# Tuning a minibinder against an HxlR family regulator

The target is an HxlR family transcriptional regulator from Bacillales.

Target sequence: MDNKPDHCRVATTMEMIIGKWKIAIMLNLVHYGTMRFSELQHVMPGVTQKVLTSHLRDLEQEGIVERVVYPQVPPKVEYSMTEYGKSLQTILEMMHDWGEAHIQRKTQMLFSKGTDNQKDKNN

Starting binder: MYKELLSQMLLAYNAYLPYEENKKSFEKQIKKLKKLVKKIEDEELRKKFEKFIEVIEKAAEGDKEAQALVLDTIFAIMKEVRKLKQ

Here is the predicted structure of the unmutated complex.
């Protein structure tokens, strides 16, 4: 479904995580630190240069990833997560935690459906 | 070594994403990860890695329910490693 949600703060966050490659790039940059393009390609076999370039450009434009060019011969180009990008990673981890808690809450609701709770308040 | 475990987990995930074009690479990374997981002493961490392997192998074979859970297993491992390094 190609429906784009309203441009609220939540919708902006969801747009950043659309596409498995962007999440993978963020995970690799958080784990390995600063990486050159060839190093990212090496740890992500099967991603084409075109796909990787496109996603890195998108992440750079959004301020999630920083691209630094060192004008030497040959030129060195490095990518790293910005502080802003690291905060998005934290939000993804919190969404995971919330999802686990939600599933657990739904399980508790199923157990207490139509029955008395035997928990801590009974005498 | 937590860094080596996390690197190998990510290599498997990175190879899983283009699975149709990358099946042999995925199988190689999973085999390497399985060897490292056998050496994990912490039972909780070992169980989380075993769950990741189970889920991602099923996801690679097309299991839609497993596909929806792969990232959950990754974040569960990352959370546990952070706890253990503290």
């Amino acid at each position: 479904m190609d429906n784009k949600p309203d441009h609220c703060r939540v919708a902006t966050t969801m747009e950043m995580i659309i596409g498995k490659w962007k999440i993978a790039i963020m995970l690799n940059l958080v784990h390995y630190g600063t990486m050159r393009f060839s190093e990212l390609q090496h740890v992500m076999p099967g991603v084409t240069q075109k796909v990787l370039t496109s996603h890195l450009r998108d992440l750079e434009q959004e301020g999630i990833v920083e691209r630094v060019v060192y004008p030497q011969v040959p030129p060195k180009v490095e990518y790293s997560m910005t502080e802003y990008g690291k905060s998005l990673q934290t939000i993804l981890e919190m969404m995971h935690d919330w999802g686990e808690a939600h599933i657990q809450r739904k399980t508790q609701m199923l157990f207490s459906k139509g029955t008395d709770n035997q928990k801590d308040k009974n005498n | 070594m937590y860094k080596e475990l996390l690197s190998q987990m990510l290599l498997a995930y990175n190879a899983y994403l283009p699975y149709e074009e990358n099946k042999k690479s995925f199988e190689k990374q999973i085999k390497k990860l399985k060897k490292l997981v056998k050496k994990i002493e912490d039972e909780e961490l070992r169980k989380k890695f075993e769950k990741f392997i189970e889920v991602i192998e099923k996801a690679a074979e097309g299991d839609k329910e497993a596909q929806a859970l792969v990232l959950d297993t990754i974040f569960a491992i990352m959370k546990e490693v952070r706890k253990l390094k503290q």

All structures and effects on binding are a prediction model's best guesses, not measurements.

## 1. L6F + Y13W

L6F + Y13W is predicted to be severely damaging. In the binder's first helix, L6 rests against target H31 and Y13 against target A24. The variant has no reliable bound pose, so crowding by either larger ring is only a guess.

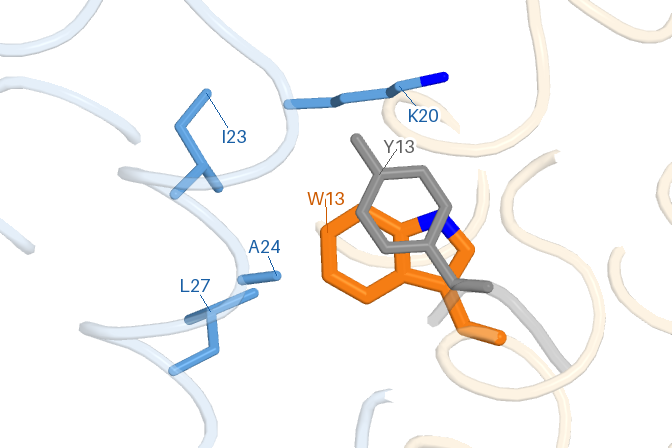
Y13W beside target K20, I23, A24 and L27, with the old side chain gray, the new one orange and the target blue. Each close-up shows one of several predicted models, with close polar atoms joined by dashes; the discussion ignores those that don't recur across predictions.

## 2. Y13D + F75Y

Y13D + F75Y is expected to reduce affinity sharply. Aspartate puts a charge where a ring met target A24, and tyrosine adds a hydroxyl to the helix 4 ring lying on target L92, E93 and H96. Either could be costly to bury, but the pose is too uncertain to tell.

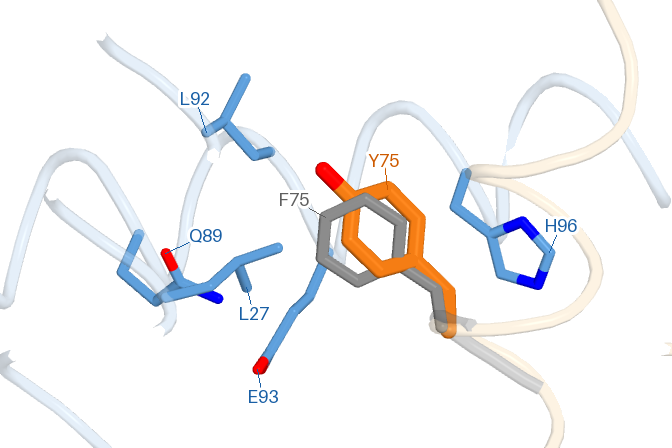
F75Y laid onto the parent's pose, near target L92, E93 and H96.

## 3. Y16F + N22R

Y16F + N22R is predicted to impair binding. Binder Y16 only grazes target K20, and phenylalanine makes no lasting contact. Loop residue N22 hydrogen-bonds to the backbone of target P45, whereas arginine merely leans on that proline. The missing bond may contribute.

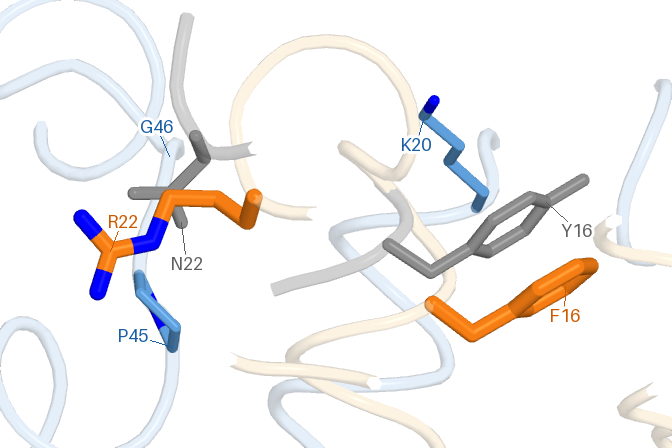
N22R and Y16F with target K20, P45 and G46.

## 4. S7G + L71A

The prediction for S7G + L71A is deleterious. Glycine keeps the backbone hydrogen bond to target H31 but loses the one from serine's hydroxyl. In helix 4, alanine falls short of target I23, which leucine reached. New contacts from binder Y13 and I74 to target L27 apparently do not compensate.

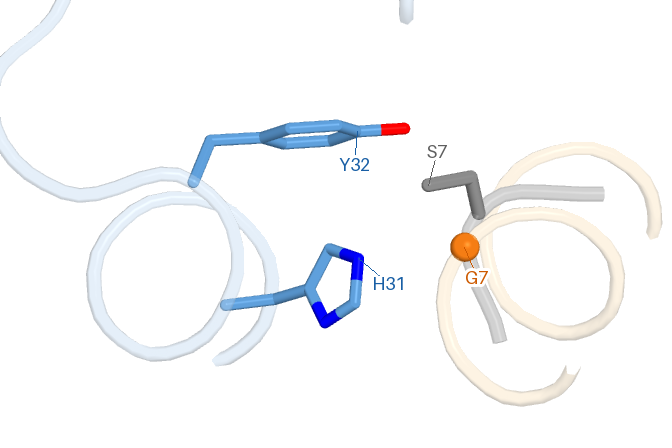
S7G next to target H31 and Y32.

## 5. Y13F + N14Q

Y13F + N14Q is expected to reduce affinity. Phenylalanine covers target A24 and adds L27, while glutamine preserves asparagine's hydrogen bonds to target N28 and the V43 backbone. Binder N22 lets go of target P45, but other contacts form, leaving the result without a clear explanation.

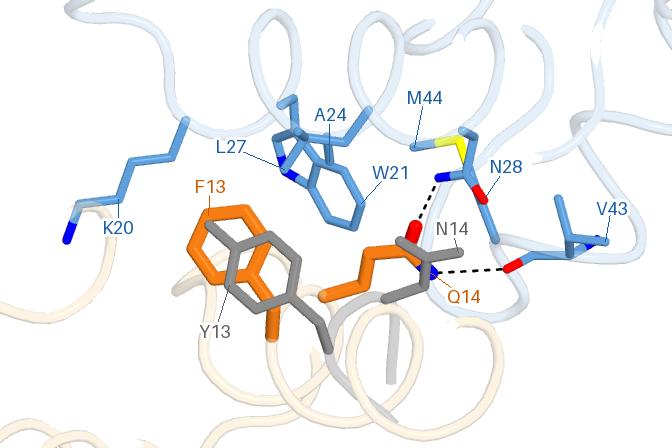
N14Q and Y13F among target W21, A24, L27, N28, V43 and M44.

## 6. N14S + D72G

N14S + D72G is predicted to improve binding and becomes the parent sequence. Serine gives up both of asparagine's hydrogen bonds while still touching target M44, and glycine drops aspartate's bond to target H96. In exchange, binder S7 bonds to target Y32, L10 reaches target N28, and L11 reaches target P45. The smaller residues may let the helices settle more snugly, though their contributions cannot be separated.

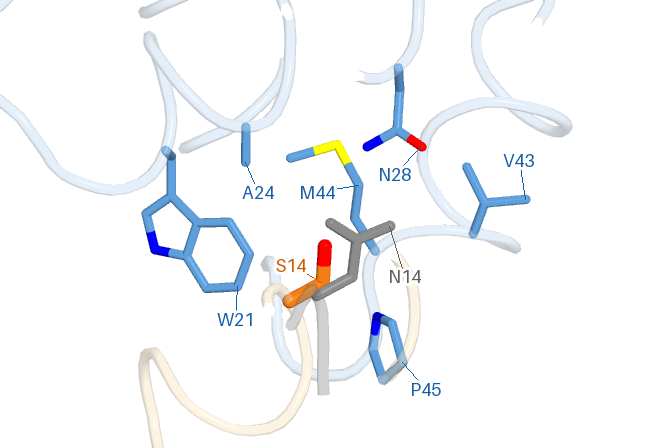
N14S with target W21, N28, V43, M44 and P45.

## 7. K3I + I74M

K3I + I74M is predicted to be damaging. Before and after, binder position 3 only brushes target H31, and position 74 only brushes target L27. Binder Y13 loses its contact with L27, but the changed residues themselves offer little explanation.

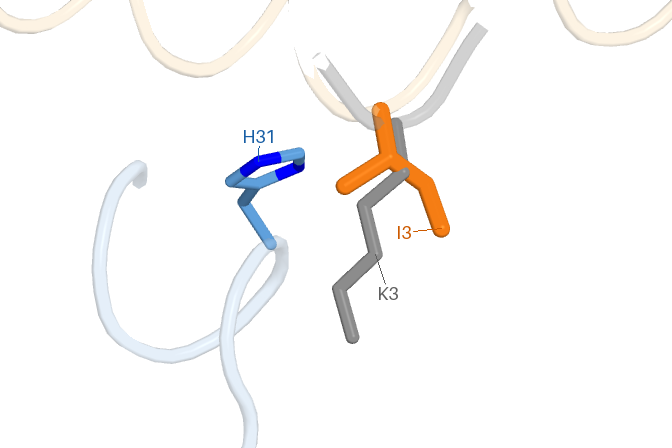
K3I near target H31.

## 8. S7H + L11W

A steep fall in affinity is expected for S7H + L11W. Histidine keeps the hydrogen bond to target Y32 but loses both to H31. Tryptophan adds target H42 to leucine's contacts with V43 and P45. Binder L10, A15 and M78 each lose a contact, suggesting that the extra bulk shifts the binder.

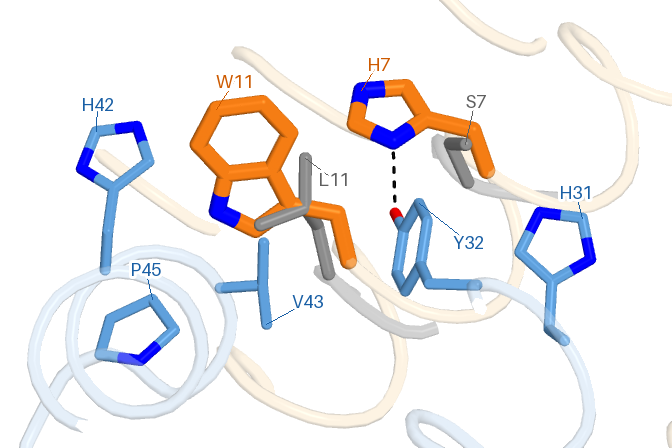
L11W and S7H with target H31, Y32, H42, V43 and P45.

## 9. P18A + A68G

P18A + A68G is predicted to be beneficial, and both changes enter the parent sequence. Alanine sits against target W21 and G46 as proline did, and binder S14 now also reaches W21. Position 68 has no persistent target contact either way. Removing proline may relax helix 1, although glycine's share is unknown.

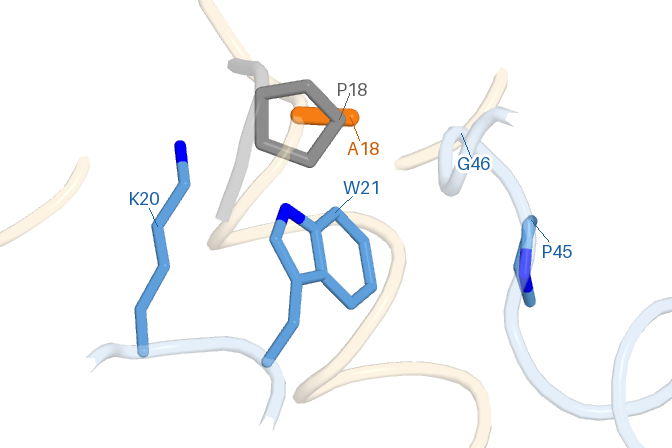
P18A beside target K20, W21, P45 and G46.

## 10. S14N + A18L

S14N + A18L is predicted to impair binding severely. Asparagine recovers its hydrogen bonds to target N28 and the V43 backbone but gives up serine's contacts with W21 and P45. Leucine touches target W21 and G46, just as alanine does. Space here may be tight enough that fit outweighs extra hydrogen bonds.

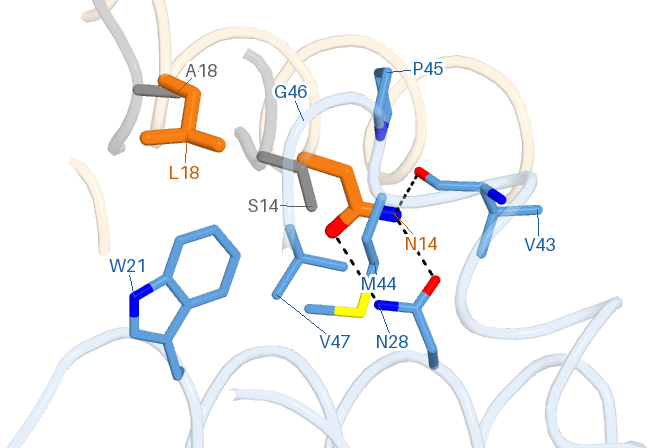
S14N and A18L among target W21, N28, V43, M44, P45 and G46.

## 11. G72L + R82M

G72L + R82M is predicted to be strongly deleterious. Leucine retains the parent's backbone hydrogen bond to target H96 and lies against that histidine, while binder F75 loses contact with it. Uncharged methionine cannot replace arginine's salt bridge to target E93. Both losses could weaken helix 4's grip.

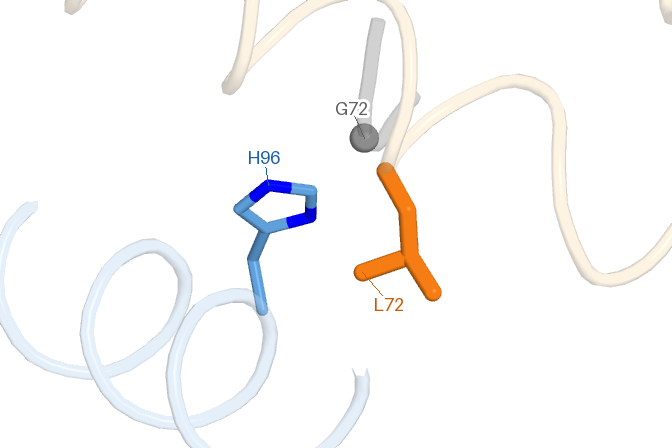
G72L next to target H96.

## 12. L10F + L17Q

Affinity is expected to drop with L10F + L17Q. Phenylalanine holds target L27 and H31 but loses N28. Glutamine stays on target K20 and W21 and adds a hydrogen bond to the K20 backbone. Binder S14 slips off W21 and I74 off L27, so poorer packing may outweigh the new bond.

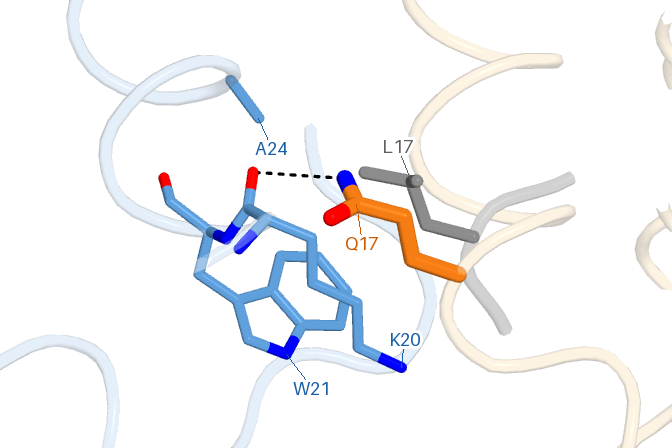
L17Q with target K20, W21 and A24.

## 13. S7G + L17M

S7G + L17M is predicted to impair binding. Methionine reproduces leucine's contacts with target K20 and W21, but glycine forfeits serine's side-chain hydrogen bonds to target H31 and Y32. Binder Y13 and I74 also leave target L27. The missing hydroxyl is a plausible cause, though methionine is not cleared.

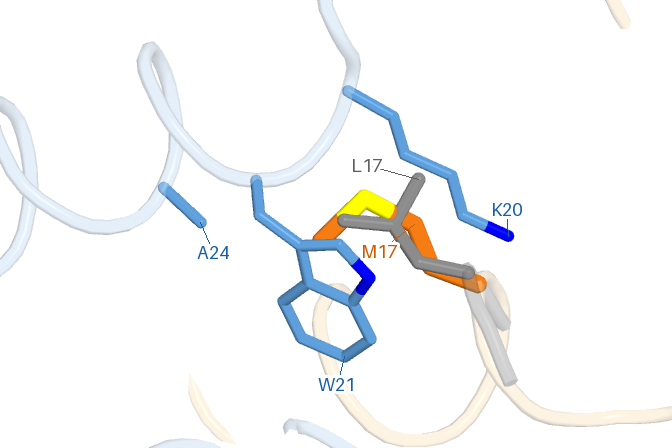
L17M beside target K20, W21 and A24.

## 14. L11K + S25L

L11K + S25L is predicted to be advantageous, making it the new parent sequence. Lysine keeps leucine's contacts with target V43 and P45, presumably through its long hydrocarbon stem. In helix 2, leucine settles on P45, which serine scarcely reached. Binder Q29 joins it there, and A15 forms a backbone-to-backbone hydrogen bond with the same proline. Enclosing P45 seems to outweigh small losses at target K20, W21 and L27.

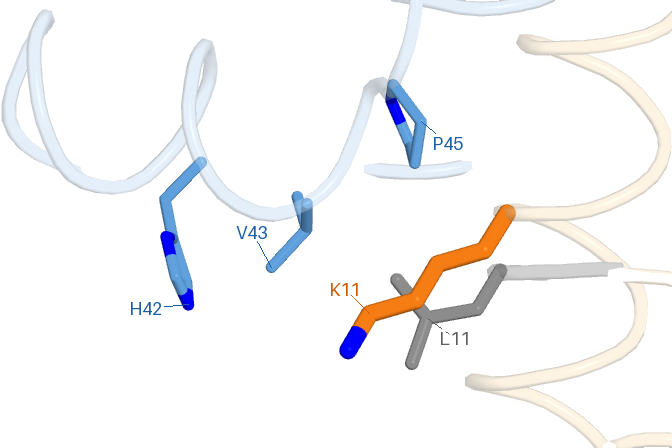
L11K near target H42, V43 and P45.

## 15. S7V + A76F

S7V + A76F is expected to reduce affinity greatly. Valine touches target Y32 but has no hydroxyl to bond with it or H31. Binder A76 only skims target H96, and phenylalanine finds no stable contact. Every variant replacing S7 fares worse, which suggests the serine matters, although each carries a second change.

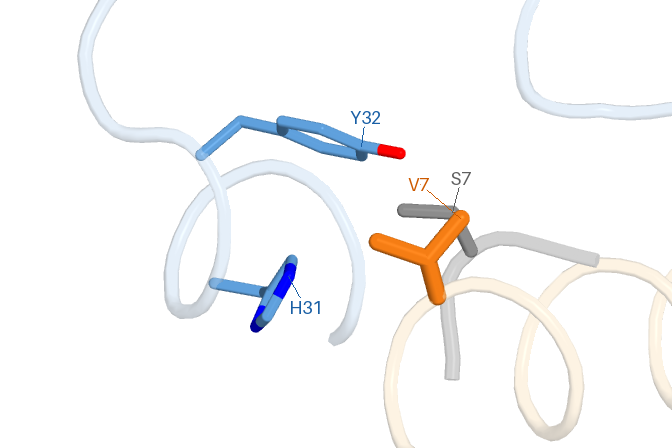
S7V with target H31 and Y32.

## 16. S14G + Q29F

The model predicts S14G + Q29F to be highly damaging. Glycine loses serine's close fit against target M44 and P45, and phenylalanine abandons glutamine's contact with P45. Binder K11 and A15 also release that proline, and G72 loses its bond to target H96. Although binder N22 returns to P45, the enclosure appears largely undone.

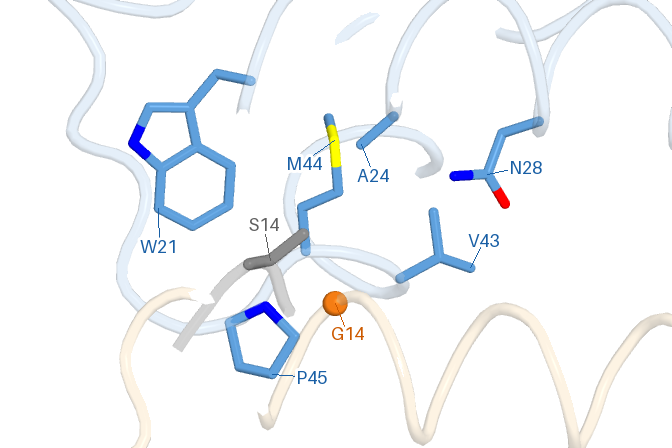
S14G among target W21, V43, M44 and P45.

## The final design

Variant 14 is the best overall and is predicted to bind far better than the start, with a confidently modelled interface. It carries L11K + N14S + P18A + S25L + A68G + D72G.

Final binder: MYKELLSQMLKAYSAYLAYEENKKLFEKQIKKLKKLVKKIEDEELRKKFEKFIEVIEKAAEGDKEAQGLVLGTIFAIMKEVRKLKQ

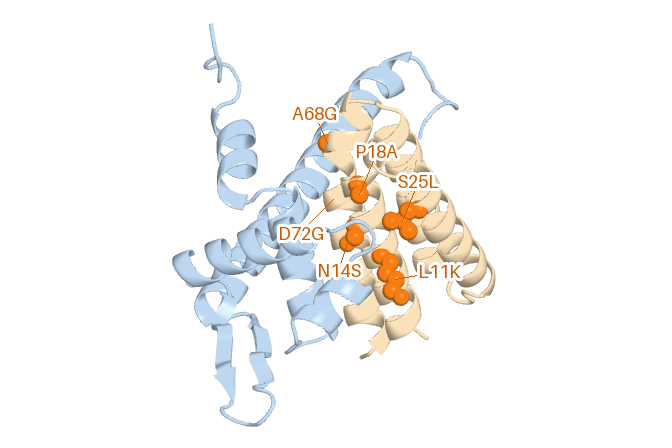
The final complex, with the target pale blue, the binder pale orange and side chains that differ from the start as orange spheres.

## What this target wants

Because changes come in pairs, preferences at single positions are inferences.

Along binder helix 1, the predictions favor serine at 7 for hydrogen bonds to target H31 and Y32. They also favor keeping L6, L10, Y13 and L17 over the target surface formed by K20, W21, A24, L27, N28 and H31.

Near target W21 and the M44–G46 loop, they favor small binder residues: serine rather than glycine or an amide at 14, and alanine at 18. Target P45 is best surrounded by binder K11, L25 and Q29, with a backbone bond from A15.

On helix 4, they favor hydrophobic L71, F75 and M78 against target I23, L92 and L27 respectively, and glycine at 72 beside target H96. Positively charged K79 and R82 pair with target D97 and E93.

The things to avoid are new bulky rings, loss of the S7 hydroxyl or the R82 charge, and hydrogen bonds gained at the expense of close packing.